Worked problems on a nanobody against a ketosteroid isomerase-like protein

Target, a ketosteroid isomerase-like protein from Lewinellaceae (possibly one domain of it): MIRPFVFLFTSLVTMPGVAQQFTGDQADIEAIRRAATAFSEAYVNADYERMANAYTENGHILPGGSPIVTGREAIVKRWRLPEGVKILEHATESVELKVLDDYAYDLGYYRGRTRRPDGSEAEWGGKYVIVWRKLDGEWLMHVDMWNSGE
Starting nanobody, numbered sequentially along the chain: QVQLQESGGGLVQAGGSLRLSCTASGRLDNIDAMGWFRQAPGKDREFVAAISRSGNFTDNAGSVKGRFTISRDNAKNTVYLQMNSLKPEDTAVYYCAAGREFDSRSDAGVLYWGQGTQVTVSS

Modelled complex:
């Protein structure tokens, strides 16, 4: 029998595309992931104050097919759900997260599920890149760009 | 609340042309894309074409590429589907769609549907 070596089991160095690659101070990494989870929870709850406060004051989002949106007020208007729409589920999974002092970059996948005004549901997902900044001890999204699909 | 009103459907001979229009009204600040889906009898609704809010990005289903052109007039909040070289298999109810992002891969970003307009292509 082949020796699955050890392999065969998955060693750290033999798996290109490791599911998560986190670099930097561990406490910062954990804080960023908690902030991402808190944003997803706020989105599911339509908690627009918490969603706005997840971004830096002059933060940016880059929606597809639209100009860059800057500032908490403009960002929350973009995230506000139309009447009859509900986010039933939202989550992110970082693939690579690198903390560099008071900045971090974070790329990964997002997924979610929406109930439309007509009652139908849709599942969605895609990939993102977020630049995080640490300001006054808190990690906030400064640049948030995404596109659908893999 | 967003309302979508389609027009321009009808009966046409194979090889002919039609132009569909869809006018959007209401709160449009959440609408980053508009487009068209179609549903033939006994089949699932399928993507036809989409256009971004700016008009700079379009996507078309492979089966209609080169024959259908999507465009928009932002002053009128209206999206058009110019349908040329029509075939009997293009017969369907055509639905205007509006929402966030959507394309040939997914309708997940569609938030609003129109009521549909019938296109019938006779042989």
């Amino acid at each position: 029998m082949i020796r699955p070596f050890v392999f065969l089991f998955t060693s750290l160095v033999t798996m290109p595309g490791v599911a998560q690659q986190f670099t930097g101070d561990q406490a910062d990494i954990e804080a960023i992931r908690r902030a991402a989870t808190a944003f997803s929870e706020a989105y599911v709850n339509a908690d627009y104050e918490r969603m706005a406060n997840a971004y830096t004051e002059n933060g940016h989002i880059l929606p597809g097919g639209s100009p860059i949106v800057t500032g908490r007020e403009a960002i929350v208007k973009r995230w506000r759900l139309p009447e009859g729409v509900k986010i039933l589920e939202h989550a992110t999974e970082s693939v690579e997260l690198k903390v560099l002092d008071d900045y971090a970059y974070d790329l990964g996948y997002y997924r979610g599920r929406t109930r439309r005004p007509d009652g139908s549901e849709a599942e969605w997902g895609g990939k993102y890149v977020i630049v995080w900044r640490k300001l006054d001890g808190e990690w906030l999204m400064h640049v948030d760009m995404w596109n659908s699909g893999e | 609340q967003v309302q979508l009103q389609e027009s321009g459907g009808g009966l046409v001979q194979a090889g002919g042309s039609l132009r569909l229009s869809c006018t959007a009204s209401g709160r449009l600040d959440n609408i980053d894309a508009m487009g068209w889906f179609r549903q033939a009898p006994g089949k699932d609704r399928e993507f036809v074409a989409a256009i971004s809010r700016s008009g700079n990005f379009t996507d078309n289903a492979g089966s209609v590429k080169g024959r259908f052109t999507i465009s928009r007039d932002n002053a009128k909040n209206t999206v058009y589907l110019q349908m040329n070289s029509l075939k009997p298999e293009d017969t369907a109810v055509y639905y205007c769609a509006a929402g966030r992002e959507f394309d040939s891969r997914s309708d997940a970003g569609v938030l609003y549907w129109g009521q549909g307009t019938q296109v019938t292509v006779s042989s």

The site on the target combines positive charge with greasy and aromatic surface. Helical residues K77, R78 and W79 lead into a loop, R80 to E83, that includes P82. Strands supply V85, R116, W124, W146 and S148, and another loop adds G64 and G65. The nanobody meets this surface with N30 and D32 in CDR1, S52 and F57 in CDR2, and a long CDR3 running from R100 to Y112. Every structure and effect below is a structure prediction model's view of the interface, and no experiment has confirmed any of it. The parent is always the best design so far, beginning with the starting nanobody.

Problem. The candidate N30G/R100V makes one replacement in CDR1 and one in CDR3. Is it predicted to bind the target more tightly than the parent does?
Solution. No, less tightly, by prediction. In the parent, the N30 side chain hydrogen-bonds to the backbone of target R80 and rests against P82, while R100 sits near R78, a like charge. G30 and V100 keep only marginal contact with those residues. Glycine has no side chain to replace asparagine's, which probably costs something, but the pair cannot be separated. The parent stays.

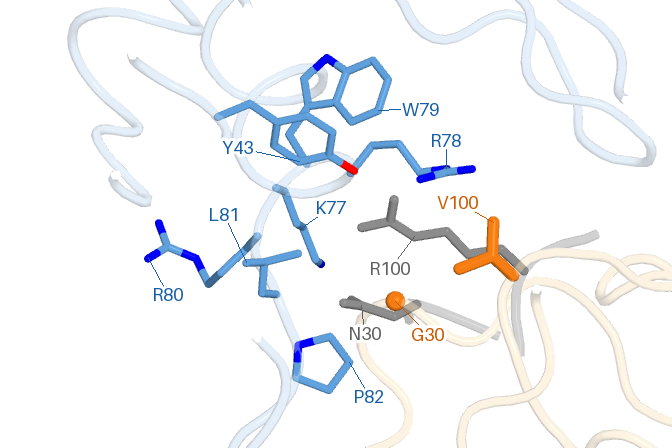
Close-up of N30G/R100V, with the old side chains gray, the new ones orange and target residues including R78, R80 and P82 blue. Dashes in these pictures mark polar contacts in a single prediction; some don't hold up in repeat predictions, and the text doesn't count them.

Problem. N30G returns, now with R100T. True or false: the N30G/R100T candidate is predicted to outperform the parent in binding the target.
Solution. False; it is predicted to underperform. Neither G30 nor T100 holds a steady contact with the target, and E101 of the binder loses its hydrogen bond to the backbone of G64. Lost polar contacts are a likely reason, though the two replacements again share the blame. The parent stays.

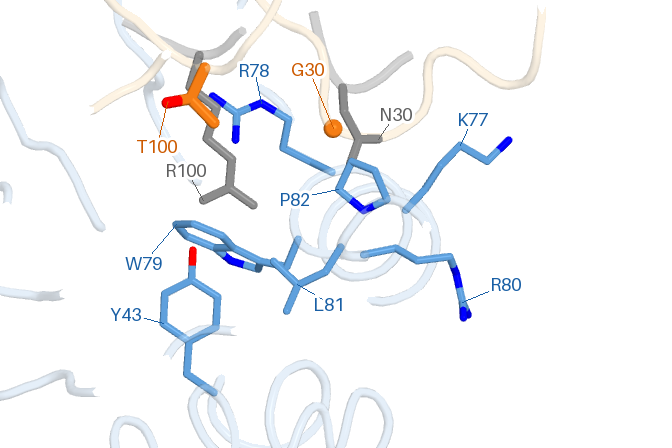
Close-up of N30G/R100T near target residues R78, R80 and P82.

Problem. L111K puts a charged side chain late in CDR3. Say whether it is predicted to compromise binding.
Solution. Yes, binding is predicted to be badly compromised. L111 lies against P82 and V85 of the target, and the model finds no trustworthy placement for K111. A positive charge suits this greasy patch poorly, and R116 nearby is positive too, which is a plausible reason for so large a drop. The parent stays.

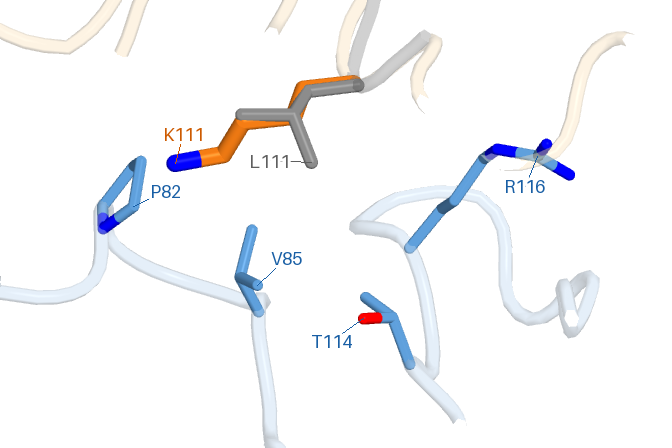
Close-up of L111K laid onto the earlier design's pose, with target residues P82, V85, T114 and R116.

Problem. G109H gives a bare CDR3 position a side chain. Is this candidate predicted to bind more tightly than the parent?
Solution. Yes, more tightly, by prediction. G109 has no steady contact, whereas H109 stacks against target W124 and hydrogen-bonds to S148. F102 also gains contact with G65, although N30 loses P82 and E101 loses the G64 backbone. An aromatic, polar side chain plausibly suits a tryptophan beside a serine. G109H becomes the parent.

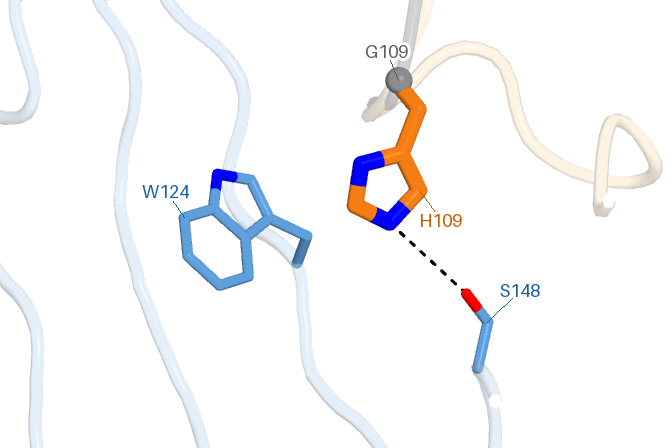
Close-up of G109H with target residues W124 and S148.

Problem. R100T is now tried alone. True or false: it is predicted to outperform the parent.
Solution. False; the two are predicted to tie. In this parent, R100 hydrogen-bonds to Y43, bonds through its own backbone to R78 and leans on P82, yet its charge sits close to R78's. T100 keeps only a faint contact with R78, while N30 regains P82. Relief from the like charge may offset the lost contacts. The parent stays.

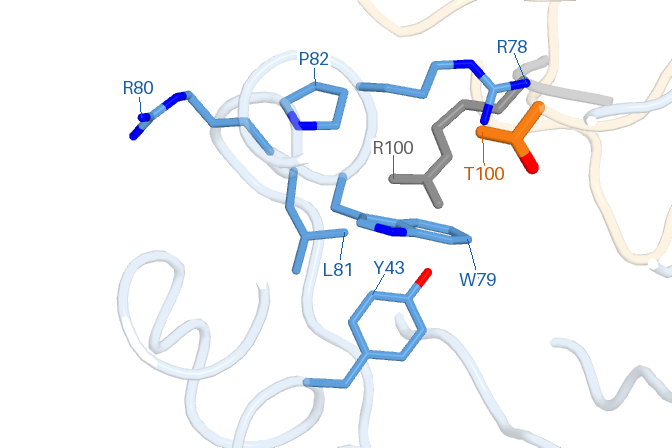
Close-up of R100T with target residues including Y43, R78 and P82.

Problem. L111V/Y112K changes two neighbors in CDR3. Say whether it is predicted to compromise binding.
Solution. Yes, binding is predicted to be compromised. V111 still covers V85 and also touches P82, but K112 loses the contact Y112 had with P117. Elsewhere Q1 reaches E83, N30 reaches P82, and R27 comes close to R80, a like charge. Added positive charge near an already positive surface may hurt, but neither replacement is isolated. The parent stays.

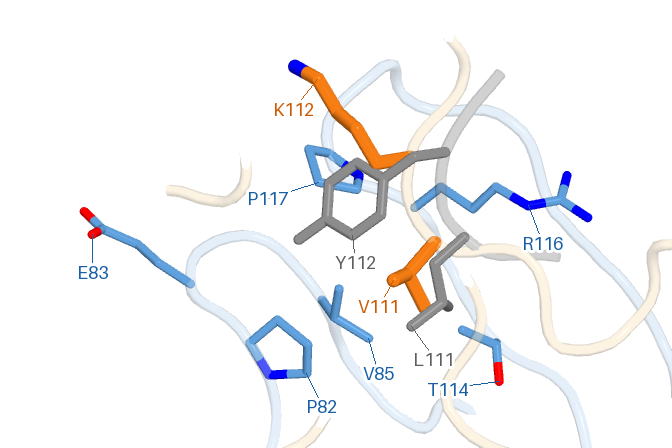
Close-up of L111V/Y112K with target residues including P82, V85, R116 and P117.

Problem. E101D/D107Y shortens one CDR3 acid and removes another. Is it predicted to bind more tightly than the parent?
Solution. No, far less tightly, by prediction. The listed contacts do not show why: D101 keeps the hydrogen bond to W146, Y107 keeps its backbone bond to R116, and D29, N30 and D32 gain contacts with K77, P82 and S66. One possible reason is the loss of D107's negative charge beside positive R116. The parent stays.

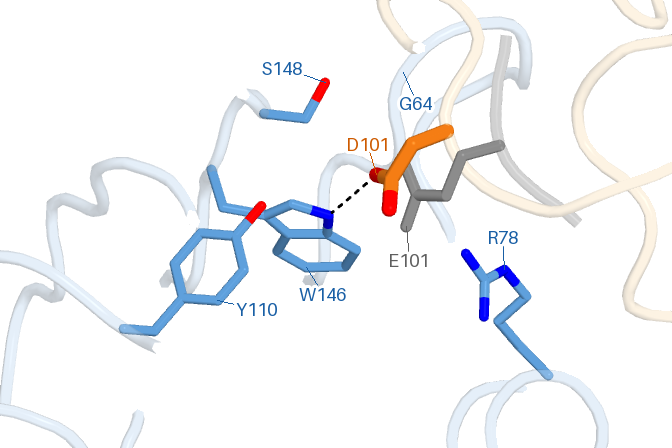
Close-up of E101D with target residues including G64, W146 and S148.

Problem. D32Y/F102L alters CDR1 and CDR3 together. True or false: this candidate is predicted to outperform the parent.
Solution. True; it is predicted to outperform it. D32 forms a salt bridge with target R78, and Y32 lies against that same arginine instead. L102 loses F102's contact with G65, and E101 loses W146, but N30 gains P82, F57 gains S66, and R100 no longer crowds R78. An aromatic ring can pair well with an arginine, which may help, though the two replacements are untested apart. D32Y/F102L joins G109H in the parent.

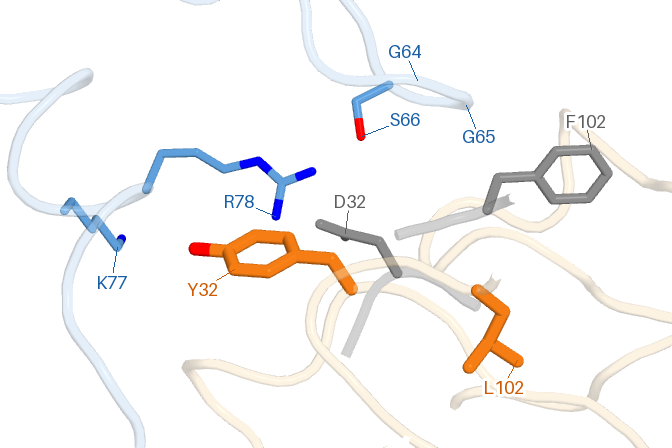
Close-up of D32Y/F102L with target residues including G65, K77 and R78.

Problem. N30S swaps one small polar CDR1 residue for another. Say whether it is predicted to compromise binding.
Solution. No, binding is predicted to stay intact, level with the parent. N30 rests on P82; S30 does too, and its side chain adds a hydrogen bond to the backbone of R80. The similar size and polarity of the two residues probably explain the tie. The parent stays.

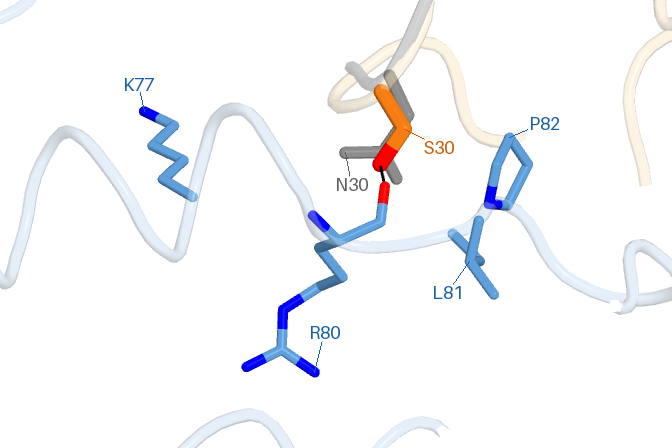
Close-up of N30S with target residues K77, R80, L81 and P82.

Problem. V110E introduces an acid into CDR3. Is it predicted to bind more tightly than the parent?
Solution. No, far less tightly, by prediction. V110 bonds to R116 through its backbone, and the model gives E110 no dependable position. Opposite charge near R116 might have seemed helpful, so the contacts do not settle the matter; swapping a greasy side chain for a charged one is a possible cause. The parent stays.

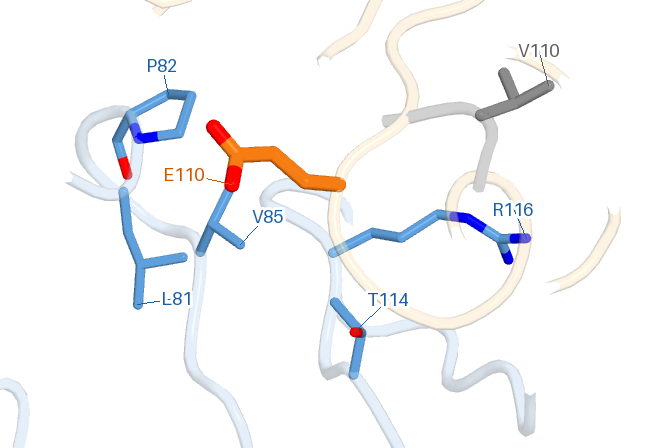
Close-up of V110E laid onto the earlier design's pose, with target residues including V85, T114 and R116.

Problem. Y32D/H109G restores the starting residues at two positions. True or false: it is predicted to outperform the parent.
Solution. False; it is predicted to underperform. D32 recovers its salt bridge with R78, and E101 regains bonds to the G64 backbone and W146. Against that, G109 loses W124, D103 loses its packing on S148, and R100 again sits near R78's like charge. Losing two aromatic side chains probably outweighs the regained polar contacts, though the pair leaves each share unknown. The parent stays.

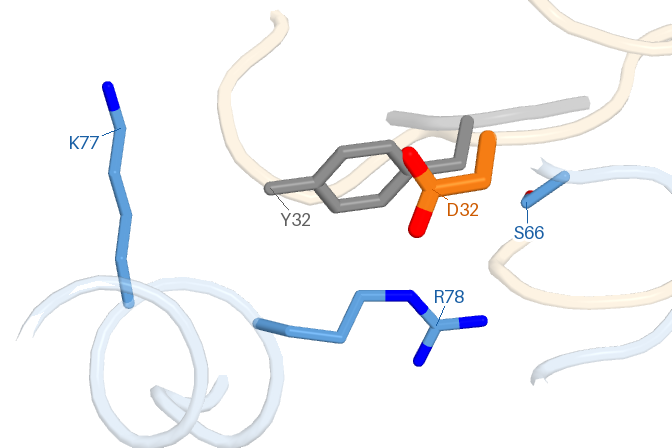
Close-up of Y32D with target residues S66, K77 and R78.

Problem. F57W enlarges an aromatic residue in CDR2. Say whether it is predicted to compromise binding.
Solution. No, binding is predicted to stay intact, about equal to the parent's. F57 touches G65 and S66; W57 keeps G65 only. Both are large and aromatic, a likely reason that little changes. The parent stays.

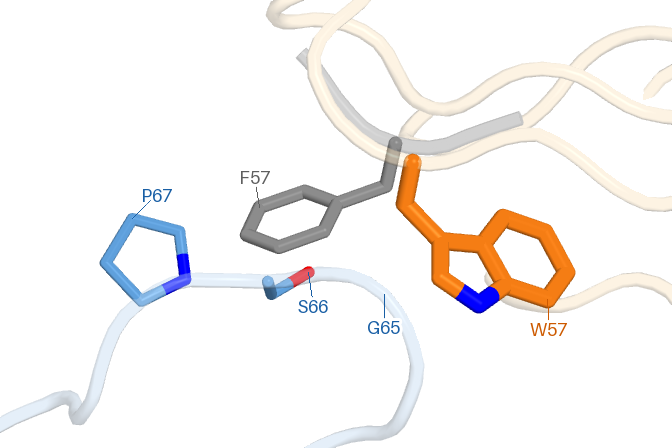
Close-up of F57W with target residues G65, S66 and P67.

Problem. R100I/L111W changes both ends of the CDR3 contact. Is it predicted to bind more tightly than the parent?
Solution. No, far less tightly, by prediction. R100 hydrogen-bonds to Y43 and the backbone of W79, and its own backbone bonds to R78; L111 covers P82 and V85. Neither new residue gets a reliable placement. Tryptophan may be too bulky for leucine's spot, and isoleucine cannot make arginine's side-chain hydrogen bonds, but the shares are unknown. The parent stays.

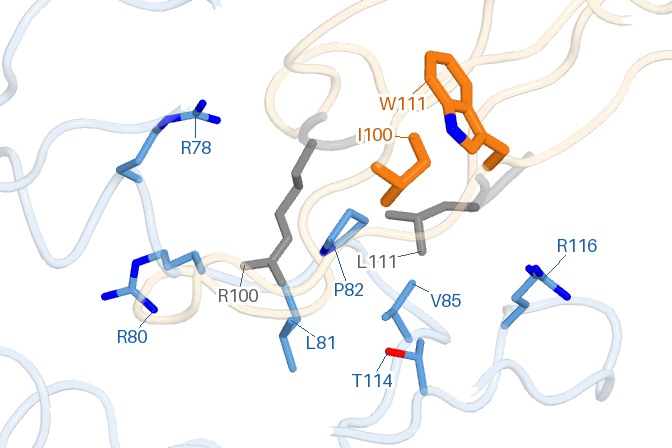
Close-up of R100I/L111W laid onto the earlier design's pose, with target residues including R78, P82 and V85.

Problem. Y112V trims a CDR3 aromatic. True or false: it is predicted to outperform the parent.
Solution. False; the two are predicted to tie. Y112 touches P82 and P117, and V112 has no steady contact. D103 also loses its packing on S148, while E101 gains a hydrogen bond to W146, which may compensate. The parent stays.

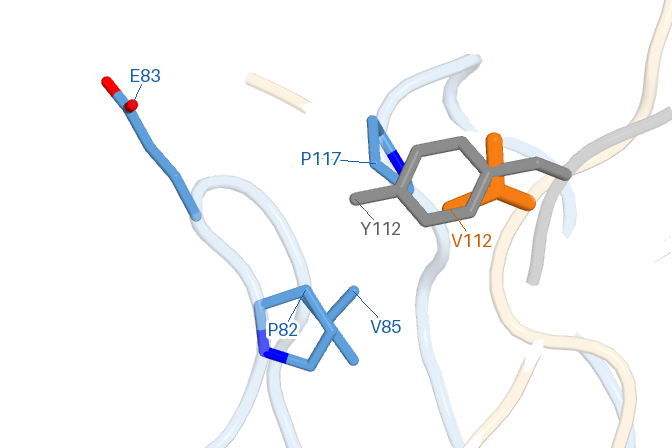
Close-up of Y112V with target residues P82, E83, V85 and P117.

Problem. N30S returns alongside S104G in CDR3. Say whether this candidate is predicted to compromise binding.
Solution. It doesn't; it is predicted to strengthen it. S30 keeps N30's contact with P82, and G104 only grazes S148. The clearer change is at E101, which gains hydrogen bonds to the G64 backbone and W146 and packs against W146, while F57 loses S66 and Y112 loses P82. Since N30S alone ties, S104G probably matters, perhaps by making the loop more flexible, but it is never tried alone. N30S/S104G joins the parent.

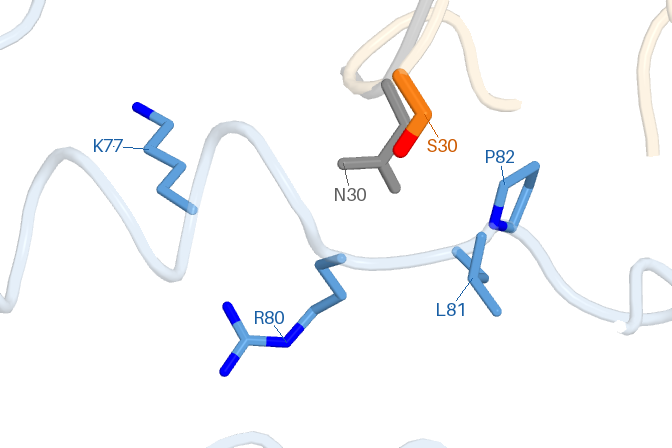
Close-up of N30S with target residues K77, R80, L81 and P82.

Problem. Y32Q/D103W removes one aromatic and adds another. Is it predicted to bind more tightly than the parent?
Solution. No, less tightly, by prediction. Q32 still touches R78. D103, however, packs on N147 and S148 and hydrogen-bonds to S148, and W103 turns to G64 and G65 instead. E101 gives up G64 and W146 for S148, and R100 loses the W79 backbone. Replacing a small acid with a bulky ring plausibly disturbs this polar network, though Y32Q may contribute. The parent stays.

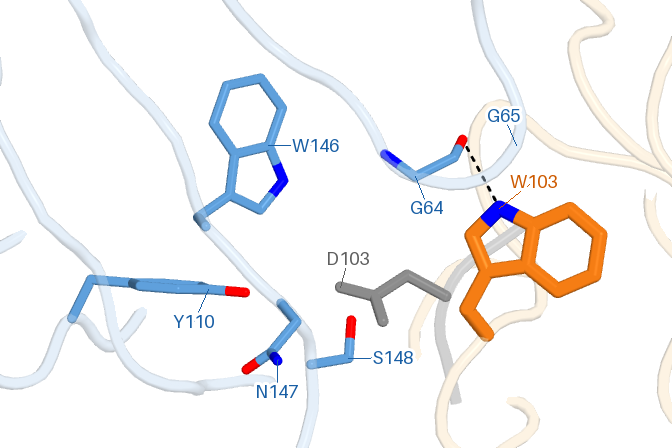
Close-up of D103W with target residues including G64, G65, N147 and S148.

Problem. F57L/D107Y pairs a CDR2 replacement with one in CDR3. True or false: it is predicted to outperform the parent.
Solution. False; it is predicted to underperform. L57 still touches G65, and Y107 keeps the backbone bond to R116, so the contacts explain little. Losing the acid beside R116 is one possible reason, and losing F57's aromatic ring is another. The parent stays.

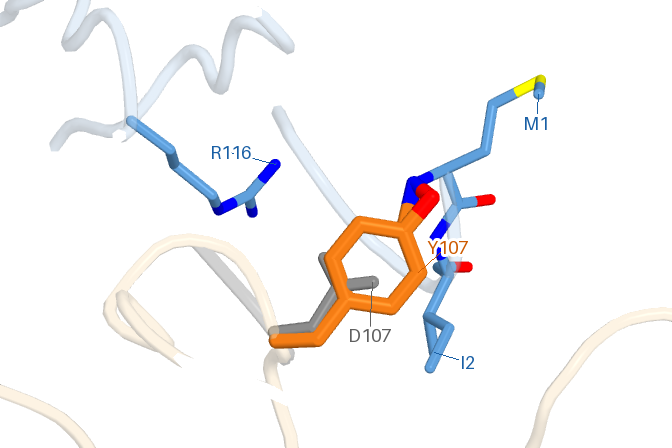
Close-up of D107Y with target residues M1, I2 and R116.

The overall best is therefore the parent carrying N30S, D32Y, F102L, S104G and G109H, predicted to bind far better than the starting nanobody: QVQLQESGGGLVQAGGSLRLSCTASGRLDSIYAMGWFRQAPGKDREFVAAISRSGNFTDNAGSVKGRFTISRDNAKNTVYLQMNSLKPEDTAVYYCAAGRELDGRSDAHVLYWGQGTQVTVSS

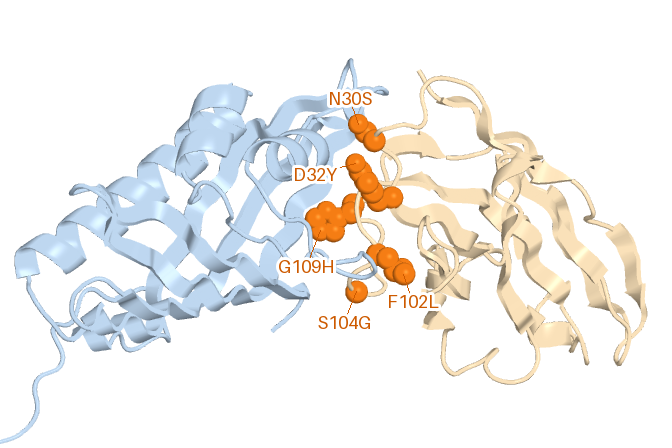
The whole final complex, with the target pale blue, the binder pale orange and the side chains that differ from the start shown as orange spheres.

What does this target want from a binder? The predictions favor a greasy CDR3 end. Leucine at 111 covers P82 and V85, and lysine there is predicted to be very costly; valine and tryptophan also fare badly, but only in pairs. Valine at 110 should not become glutamate. Histidine at 109, facing W124, has the clearest single benefit. Tyrosine at 32 looks well suited to R78, although it is only ever tested with other changes. Acids at 101, 103 and 107 are worth keeping near W146, S148 and R116, with the caution that their replacements all come in pairs.

Other positions are more forgiving. Asparagine and serine tie at 30, while glycine appears only in weaker pairs. Phenylalanine and tryptophan tie at 57, threonine alone matches arginine at 100, and valine matches tyrosine at 112. Glycine at 104 is promising beside S30 but unproven alone. Above all, the predictions advise against putting charge into the greasy 110 to 111 stretch, and they warn that keeping a listed contact does not guarantee keeping predicted affinity.